Designing a nanobody against a cupin domain-containing protein

The site on this cupin domain-containing protein posed a mixed chemical problem. Built largely from loops, it set prolines, aromatic rings and a valine among arginines and acidic residues. A binder had to cover the nonpolar surfaces while providing partners for any polar groups that it cut off from water.

The target sequence: MGTYRLYTGSDGESHIDPIDLAETPDWRAGLDTTTISFREDPVGRFVDWHPAPRRQFVIILSGQLEIGLSDGSKHLFGPGDARLVEDTTGEGHTTAVHGEEPCVTATIPLANQ

The starting binder, a 118-residue nanobody (VHH): EVQLVESGGGLVQAGGSLRLSCAASGSYSFGDVSRWYRQAPGKQRELVASITSGGSTDYVDSVKGRFTISRDNAENTLYLQMNSLKPEDTAVYYCWDFDEVDHWGAYWGQGTQVTVSS

Backbone model:
Amino acid sequence: MGTYRLYTGSDGESHIDPIDLAETPDWRAGLDTTTISFREDPVGRFVDWHPAPRRQFVIILSGQLEIGLSDGSKHLFGPGDARLVEDTTGEGHTTAVHGEEPCVTATIPLANQ
Amino acid sequence: EVQLVESGGGLVQAGGSLRLSCAASGSYSFGDVSRWYRQAPGKQRELVASITSGGSTDYVDSVKGRFTISRDNAENTLYLQMNSLKPEDTAVYYCWDFDEVDHWGAYWGQGTQVTVSS
Repeated sequence: MGTYRLYTGSDGESHIDPIDLAETPDWRAGLDTTTISFREDPVGRFVDWHPAPRRQFVIILSGQLEIGLSDGSKHLFGPGDARLVEDTTGEGHTTAVHGEEPCVTATIPLANQ
Repeated sequence: EVQLVESGGGLVQAGGSLRLSCAASGSYSFGDVSRWYRQAPGKQRELVASITSGGSTDYVDSVKGRFTISRDNAENTLYLQMNSLKPEDTAVYYCWDFDEVDHWGAYWGQGTQVTVSS
């Protein structure tokens, strides 16, 4: 269970870094958001290369999600993992429901973007 | 299956104008965020312009004041009006749309070539 940032690096590619909450006061102090939405994605769902539509948190409530990056790496996220998804430029990433269970997520866009 | 098809690309002299169109197939309606991206030879694909379903627009600095993104829900079409074109605007231009409600997902067009000669 962890906190992560999915972002476009200076190389124009999407990257995922873990976020150390102890060293990230803005996240601890609070970030302004707009809405929260919940979605269940079926087994076998795959979204080909795409950038993020906006800066938003995505929190996994159940199931598992696989994020693919341009370097060929795959990153698995399960219940309790939270990502700030902000790779709004470049070719972005792939997203797949991993395993045999649907994936339920909460999505929370940041305000003022 | 959702298909986005770009048109309006071509060869134009510097200082000229082009209008790109992106038509969506079937019953697909443009979703929450629509964008134009471009990719020049040897470069990475970059964001050019964005428009939300609410009509808010944003542009990369290099095209501000020259390019205008719009969409026409009645014609189910996304547009990019490109004025004062420069050789640096030469690229394949891609239509992109993200829908979180009816069609759920991100969709790319196949691209249209824009070539600006000096």

All structures and effects on binding were computed, and none was measured experimentally. Numbering is sequential along each chain and follows no antibody scheme.

At the start, CDR3 of the binder placed Trp96, Phe98, Glu100, Trp104 and Ala106 against the target. Arg35 contributed from CDR1, as did Tyr37, Gln44 and Trp108 from the framework. Each mutant was made from, and compared with, the best design up to that point, called the working design.

1. The CDR3 changes p.Phe98Leu and p.Glu100Asp were together expected to reduce affinity. Phe98 had rested on target Pro53, and Glu100 had formed a salt bridge with target Arg54. The mutant could not be placed reliably, so its contacts were unknown. Losing the ring or shortening the acid may have been responsible, although both changes look conservative. The starting design was retained.

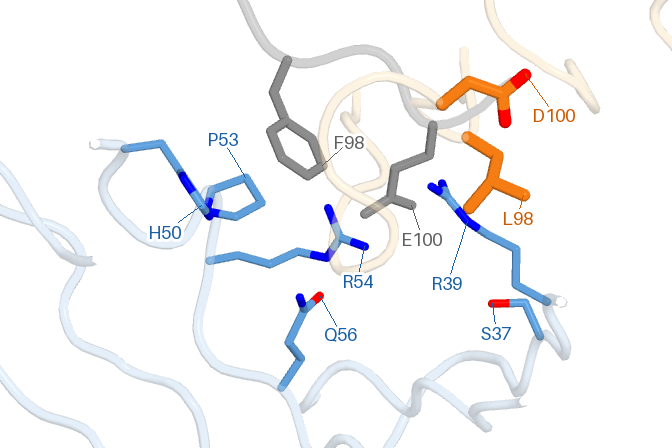
The changes p.Phe98Leu and p.Glu100Asp, with old side chains in gray, new ones in orange and target residues, including Pro53 and Arg54, in blue. Here and below, any dashes link polar atoms that lie close in one sampled model; only those that persist from model to model count as bonds in the text.

2. On its own, p.Ala106Lys in CDR3 was predicted to be harmful. The alanine methyl had touched target His50, whereas the lysine mutant had no dependable binding geometry. A long, charged chain plausibly fitted poorly where a small nonpolar group had sat.

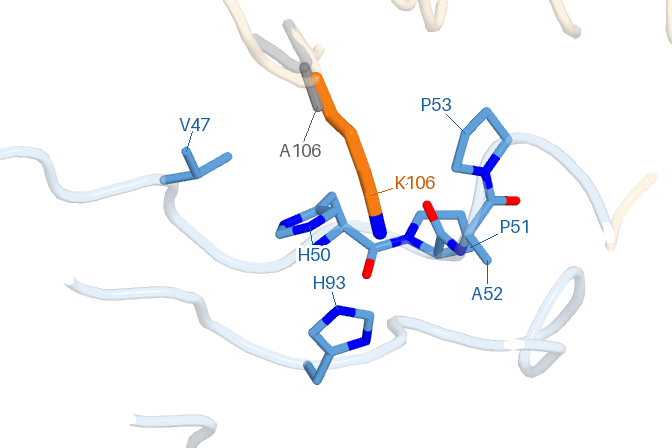
The change p.Ala106Lys, overlaid on the earlier pose near target Val47, His50 and Pro51.

3. Combining p.Arg35Glu in CDR1 with p.Phe98Val in CDR3 was predicted to be damaging. Arg35 had hydrogen-bonded to the backbone of target Ala52 and Pro53, and both replaced residues had lain against Pro53. No convincing complex emerged. Glutamate cannot donate hydrogen bonds as arginine does, and valine covers less surface than phenylalanine, so either could have contributed.

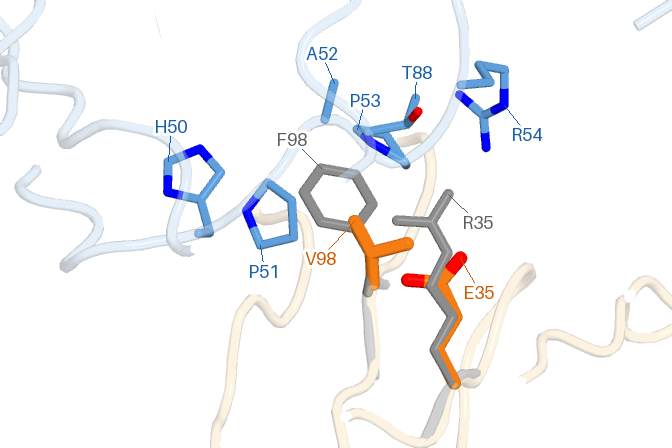
The changes p.Arg35Glu and p.Phe98Val, overlaid on the earlier pose beside target Ala52 and Pro53.

4. The neighboring CDR3 changes p.Trp104Leu and p.Gly105Asn were expected to enhance affinity. Tryptophan had spread across target Arg39, Asp41, Arg45 and Val47. Leucine leaned on Arg45 and made a backbone hydrogen bond to it, while Asn105 only grazed that residue. The loop may have settled more favorably, though neither change could be credited separately. Both entered the working design.

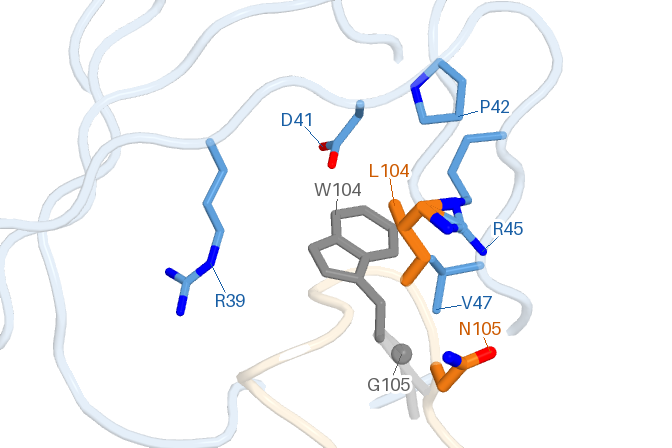
The changes p.Trp104Leu and p.Gly105Asn with target Arg39, Asp41, Arg45 and Val47.

5. A mutant carrying p.Arg35Lys and p.Ala106Glu was predicted to be severely damaging. Its position on the target was uncertain. Lysine kept the charge but lacked the branched guanidinium group that had probably served the backbone of target Ala52 and Pro53. Glutamate, meanwhile, put a charge in place of the methyl at target His50.

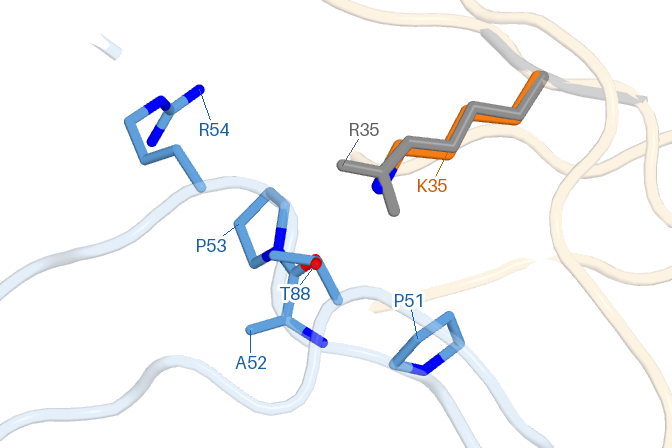
The change p.Arg35Lys, superimposed on the earlier pose near target Ala52 and Pro53.

6. With p.Phe98Arg and p.Ala106Asn, the changes were expected to reduce affinity greatly. The original side chains had made nonpolar contacts with target Pro53 and His50, respectively, and no trustworthy arrangement was found for their replacements. Burying polar groups costs hydration, which may explain why this pair suited those surfaces poorly.

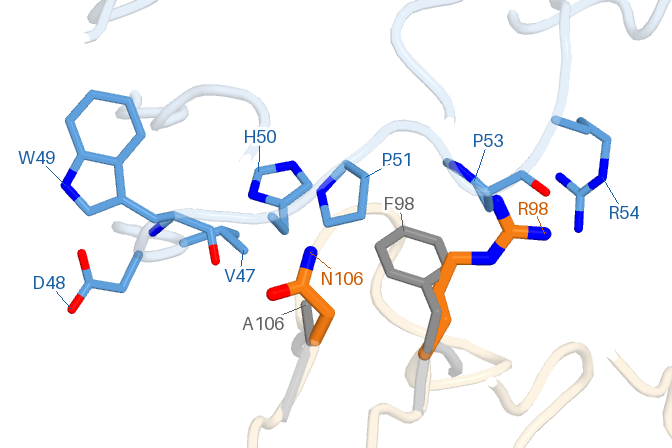
The changes p.Phe98Arg and p.Ala106Asn, overlaid on the earlier pose by target His50 and Pro53.

7. The CDR3 pair p.Trp96Ser and p.His103Gln was predicted to be very harmful. Trp96 had covered target Pro51 and Pro53, while His103 had held no consistent contact. The new interface remained undefined. Loss of the indole was the likelier cause, since aromatic faces sit well on proline rings, but the pair did not isolate it.

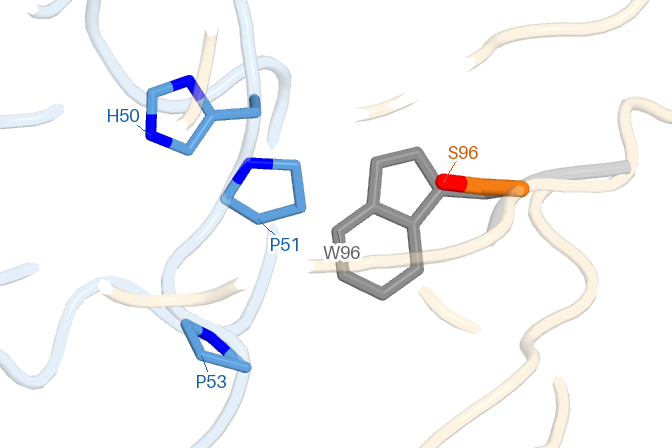
The change p.Trp96Ser, superimposed on the earlier pose with target His50, Pro51 and Pro53.

8. Together, p.Arg35Ile and p.Glu100Arg were expected to reduce affinity sharply. In the working design, Glu100 formed salt bridges with target Arg39 and Arg54, so an arginine there would probably have been repelled. Isoleucine had no polar side-chain group to replace the bonds from Arg35 to the target backbone. Without a credible model of the complex, both explanations remained inferences.

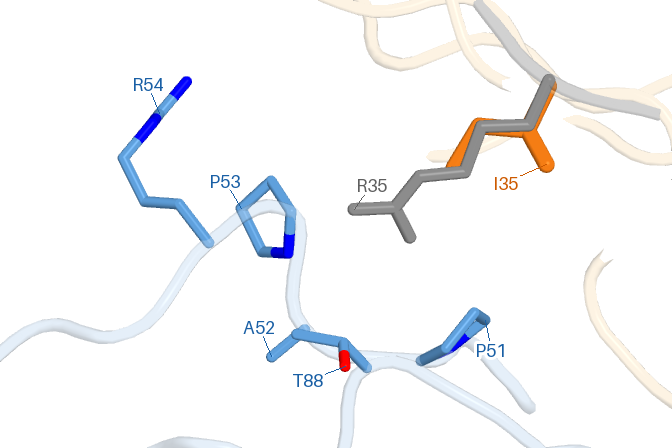
The change p.Arg35Ile, overlaid on the earlier pose beside target Pro51, Ala52 and Pro53.

9. The combination of p.Glu100Tyr and p.Leu104Ile was predicted to be highly damaging. Tyrosine removed the charge that had paired with target Arg39 and Arg54. Isoleucine, which branches closer to the main chain than leucine, might also have disturbed the backbone bond to target Arg45. The mutant's placement was too uncertain to check this.

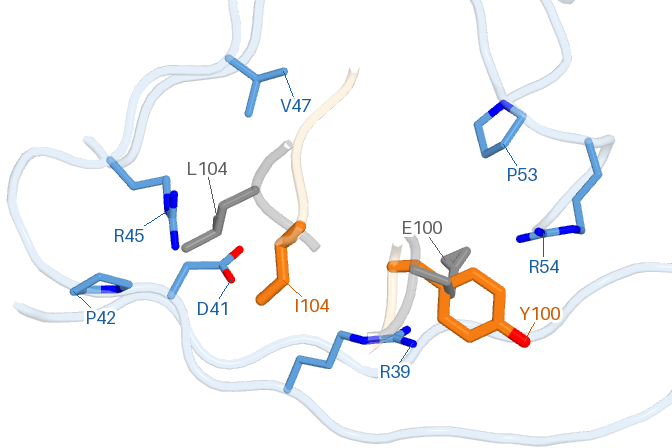
The changes p.Glu100Tyr and p.Leu104Ile, overlaid on the earlier pose with target Arg39, Arg45 and Arg54.

10. On its own, p.Ala106Val was predicted to be advantageous. Valine lay against target Asp48, whereas alanine had touched His50, and the binder shifted. In CDR1, Asp32 and Val33 gained contact with target Pro53, and Asp32 formed a salt bridge with target Arg54. Binder Arg35 left Ala52 and Pro53 for target Pro51 and the Gly90 backbone. A little extra nonpolar bulk thus appeared to reseat the wider interface. Val106 was carried forward.

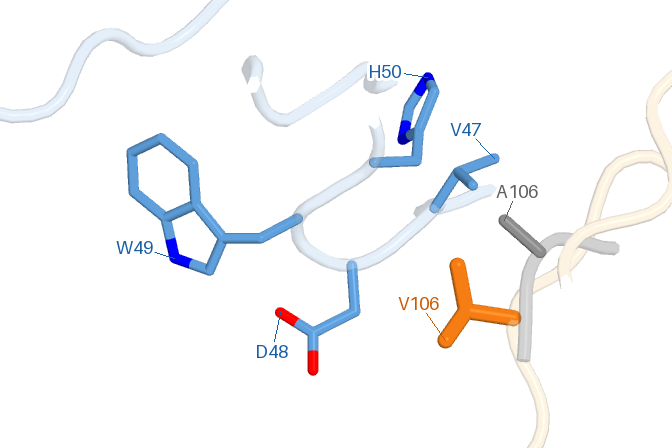
The change p.Ala106Val with target Val47, Asp48, Trp49 and His50.

11. Pairing p.Trp96Tyr with p.His103Gln was expected to reduce affinity substantially. Tyrosine stayed on target Pro51 and hydrogen-bonded to its backbone, but lost tryptophan's contact with His50. His103 had by now acquired a backbone bond to target Arg45, which glutamine merely brushed. Binder Tyr37 also lost its bond to target Glu91, and binder Val106 left Asp48. The new hydrogen bond apparently could not repay these losses.

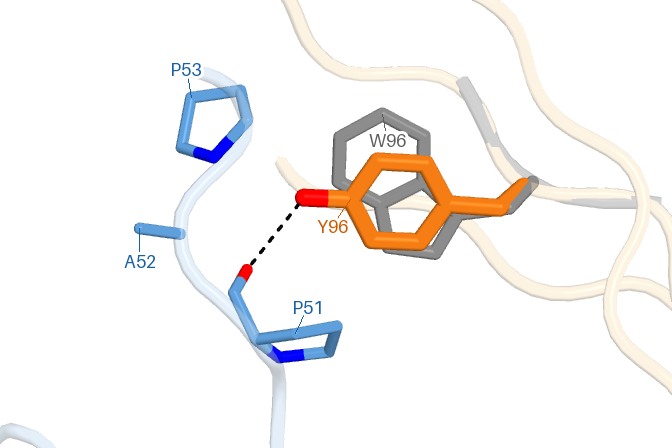
The change p.Trp96Tyr near target Pro51, Ala52 and Pro53, with the old binder overlaid on the new pose.

12. The changes p.Arg35Leu and p.Glu100Tyr were predicted to be very harmful. Glu100 had engaged target Arg39, Pro53, Arg54 and Gln56, but the binder adopted a different pose in which tyrosine made only a backbone bond to target Arg45. Leu35 rested on target Pro53, abandoning arginine's contacts with Pro51 and Gly90. The original polar residues may have helped fix the binder's orientation.

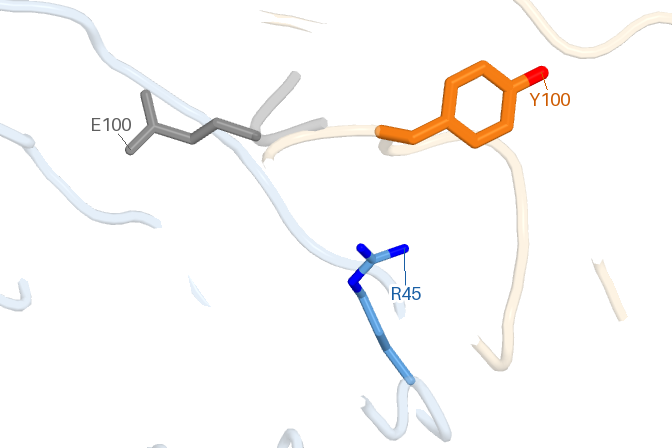
The change p.Glu100Tyr beside target Arg45, with the old binder overlaid on the new pose.

13. Made alone, p.Glu100Thr was expected to reduce affinity. Threonine kept the backbone bond to target Arg39 but gave up the Arg54 salt bridge, the Gln56 hydrogen bond and the Pro53 contact. Binder His103 also lost its backbone bond to target Arg45. This mutant isolated the value of glutamate, which probably lay in both charge and reach.

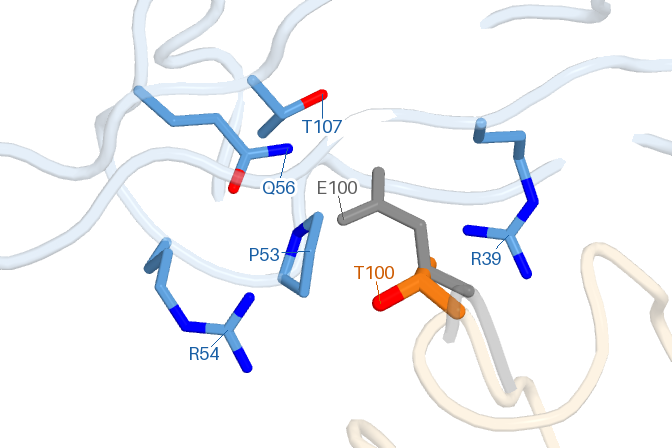
The change p.Glu100Thr with target Arg39, Pro53, Arg54 and Gln56.

14. Introduced together, p.Phe98Trp and p.His103Lys were predicted to be severely damaging. Trp98 still met target His50 and Pro53, but Lys103 only skimmed target Arg39 and Arg45, without histidine's backbone bond. The binder shifted, its Asp32 losing Pro53 and Arg54 and its Arg35 returning from Pro51 to Ala52 and Pro53. Either the larger ring or a positive charge near the target's arginines could have displaced it.

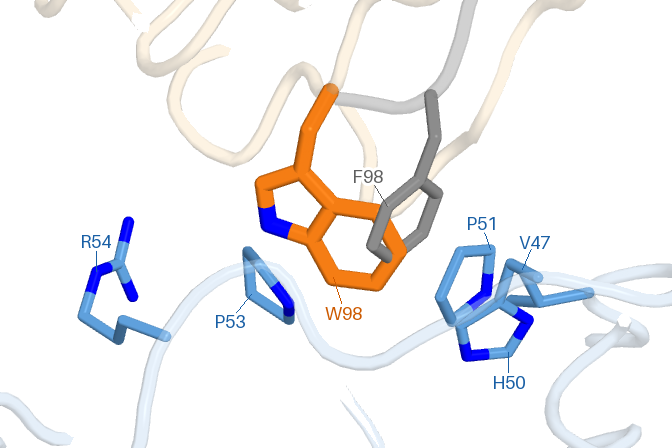
The change p.Phe98Trp with target His50, Pro51, Pro53 and Arg54.

15. Combining p.Val33Leu in CDR1 with p.Leu104Phe in CDR3 was predicted to be helpful. Leu104 had by then lain against target Arg39, Arg45 and Val47. Phenylalanine covered Arg39, Asp41, Val47 and Thr95 and made a backbone bond to Arg45. Leu33 kept target Pro51 but left Pro53, and binder Val106 added His50. The ring's broader coverage offered a plausible explanation, although the changes were not separated. Both joined the working design.

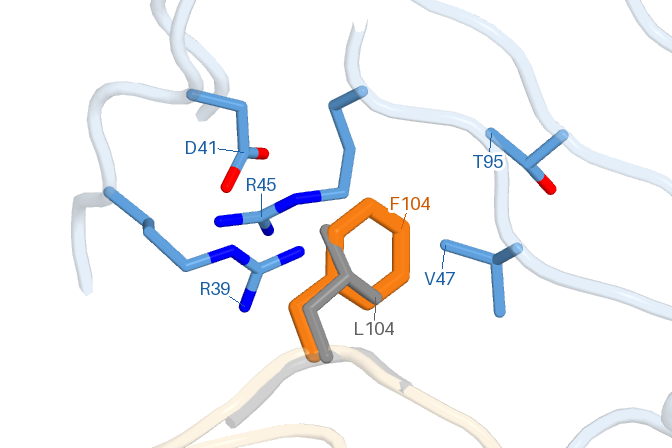
The change p.Leu104Phe with target Arg39, Asp41, Arg45, Val47 and Thr95.

16. The single change p.Leu33Tyr was predicted to be harmful. Tyrosine preserved the contact with target Pro51 and added a hydrogen bond to the backbone of target Thr88. The contacts therefore did not explain the outcome, a reminder that an extra bond need not bring a net gain. Leucine stayed.

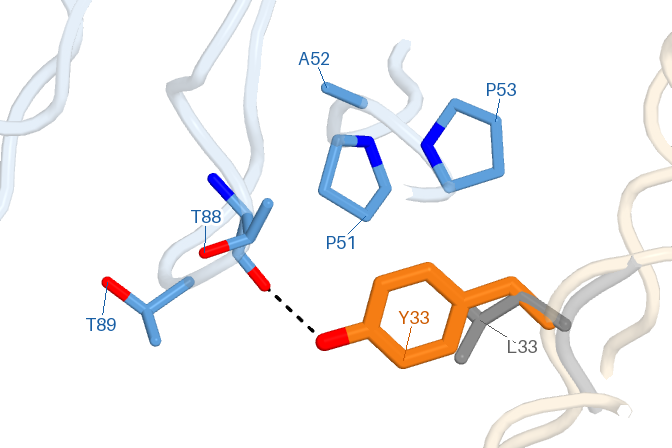
The change p.Leu33Tyr near target Pro51, Pro53 and Thr88.

17. In CDR1, p.Asp32Pro and p.Arg35His were jointly expected to reduce affinity greatly. Pro32 still touched target Pro53 but could not pair with Arg54, and His35 still touched target Pro51 but lacked the bond to the Gly90 backbone. Binder Tyr37 lost its hold on Glu91, while binder Leu33 gained Pro53. Nonpolar contact seemingly could not compensate for the missing polar links.

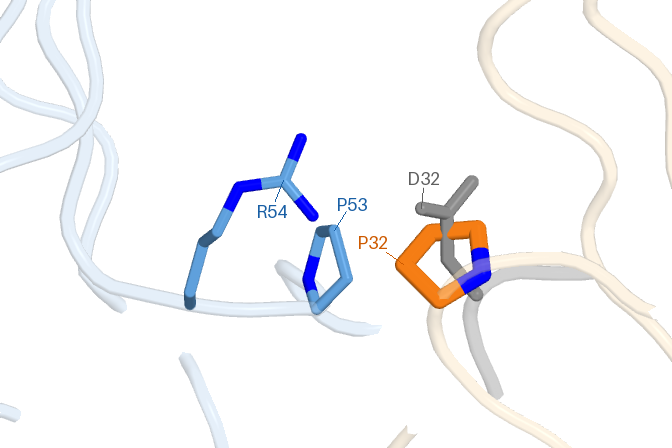
The change p.Asp32Pro beside target Pro53 and Arg54.

18. By itself, p.Arg35Trp was predicted to be highly damaging. Arginine had lain along target Pro51 and reached the Gly90 backbone, whereas the mutant gave no well-defined complex. A rigid, bulky indole probably could not reproduce that combination of a flexible stem and a hydrogen-bonding tip.

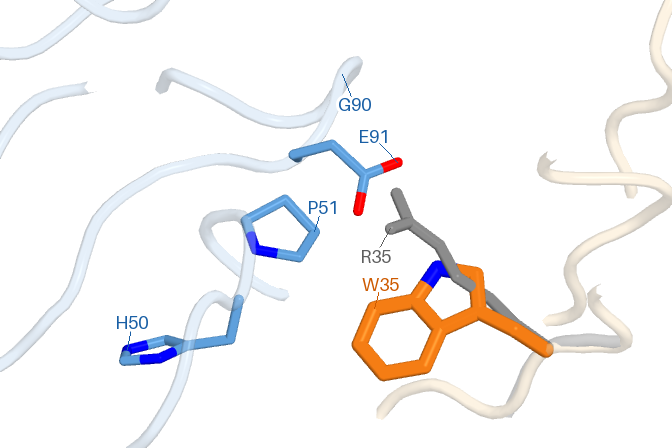
The change p.Arg35Trp, overlaid on the earlier pose with target Pro51, Gly90 and Glu91.

19. The pair p.Phe98Gly and p.Phe104Trp was expected to reduce affinity sharply. Glycine removed the ring that had covered target His50 and Pro53 and may have loosened the loop. Tryptophan might have crowded the patch around target Val47 and Thr95. No reliable structure distinguished these possibilities, and neither change was kept.

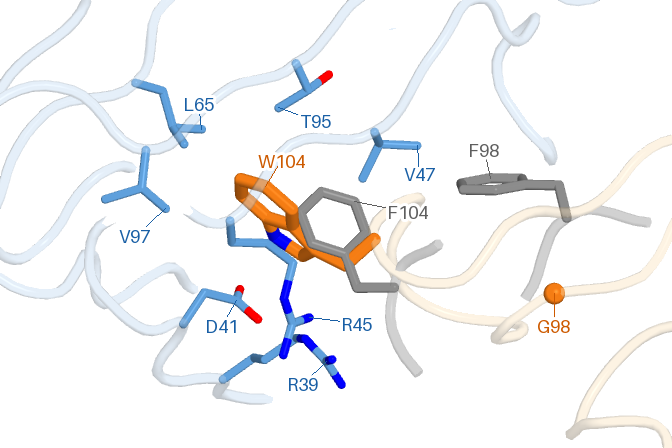
The changes p.Phe98Gly and p.Phe104Trp, with target residues including Arg39, Arg45, Val47 and Thr95.

The best design overall was mutant 15. Relative to the start it carried p.Val33Leu, p.Trp104Phe, p.Gly105Asn and p.Ala106Val, which together were expected to enhance affinity greatly, and its interface was modelled with confidence.

Its sequence: EVQLVESGGGLVQAGGSLRLSCAASGSYSFGDLSRWYRQAPGKQRELVASITSGGSTDYVDSVKGRFTISRDNAENTLYLQMNSLKPEDTAVYYCWDFDEVDHFNVYWGQGTQVTVSS

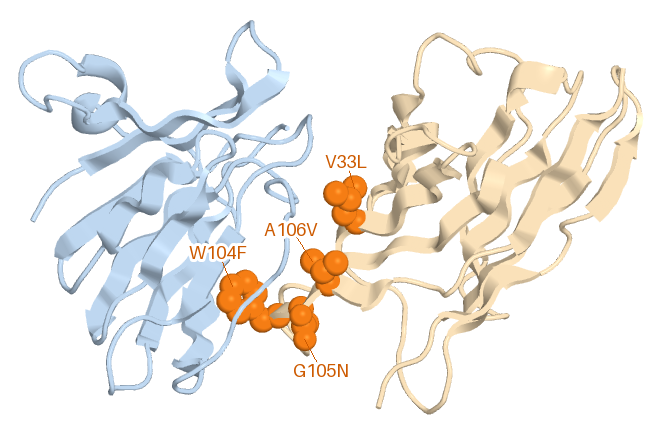
The final complex, with the target in pale blue, the binder in pale orange and side chains that differ from the start as orange spheres.

For this target, the predictions favored a nonpolar cover over His50, Pro51 and Pro53, supplied by binder Trp96, Phe98 and Leu33. Beside it, binder position 106 suited a modest hydrophobic group, with valine preferred to alanine. Binder Phe104 covered a second patch at target Arg39, Asp41, Val47 and Thr95, with a backbone bond to Arg45. Positions 96, 98 and 104 were only ever changed alongside others, so their individual preferences remained less certain.

Around this cover, the predictions favored specific polar partners. Binder Glu100 engaged target Arg54 and Gln56, and binder Arg35 reached the Gly90 backbone, with a single change supporting the value of each residue. Binder Asp32 also paired with Arg54, and binder Tyr37 bonded to Glu91, although neither was tested alone.

The clearest things to avoid in the binder were loss of the acid at 100, tryptophan at 35, lysine at 106 and tyrosine at 33. Paired changes further cautioned against other replacements of Arg35, polar groups at 106, and resizing or removing the rings at 96 and 98, even when the substitution looked conservative.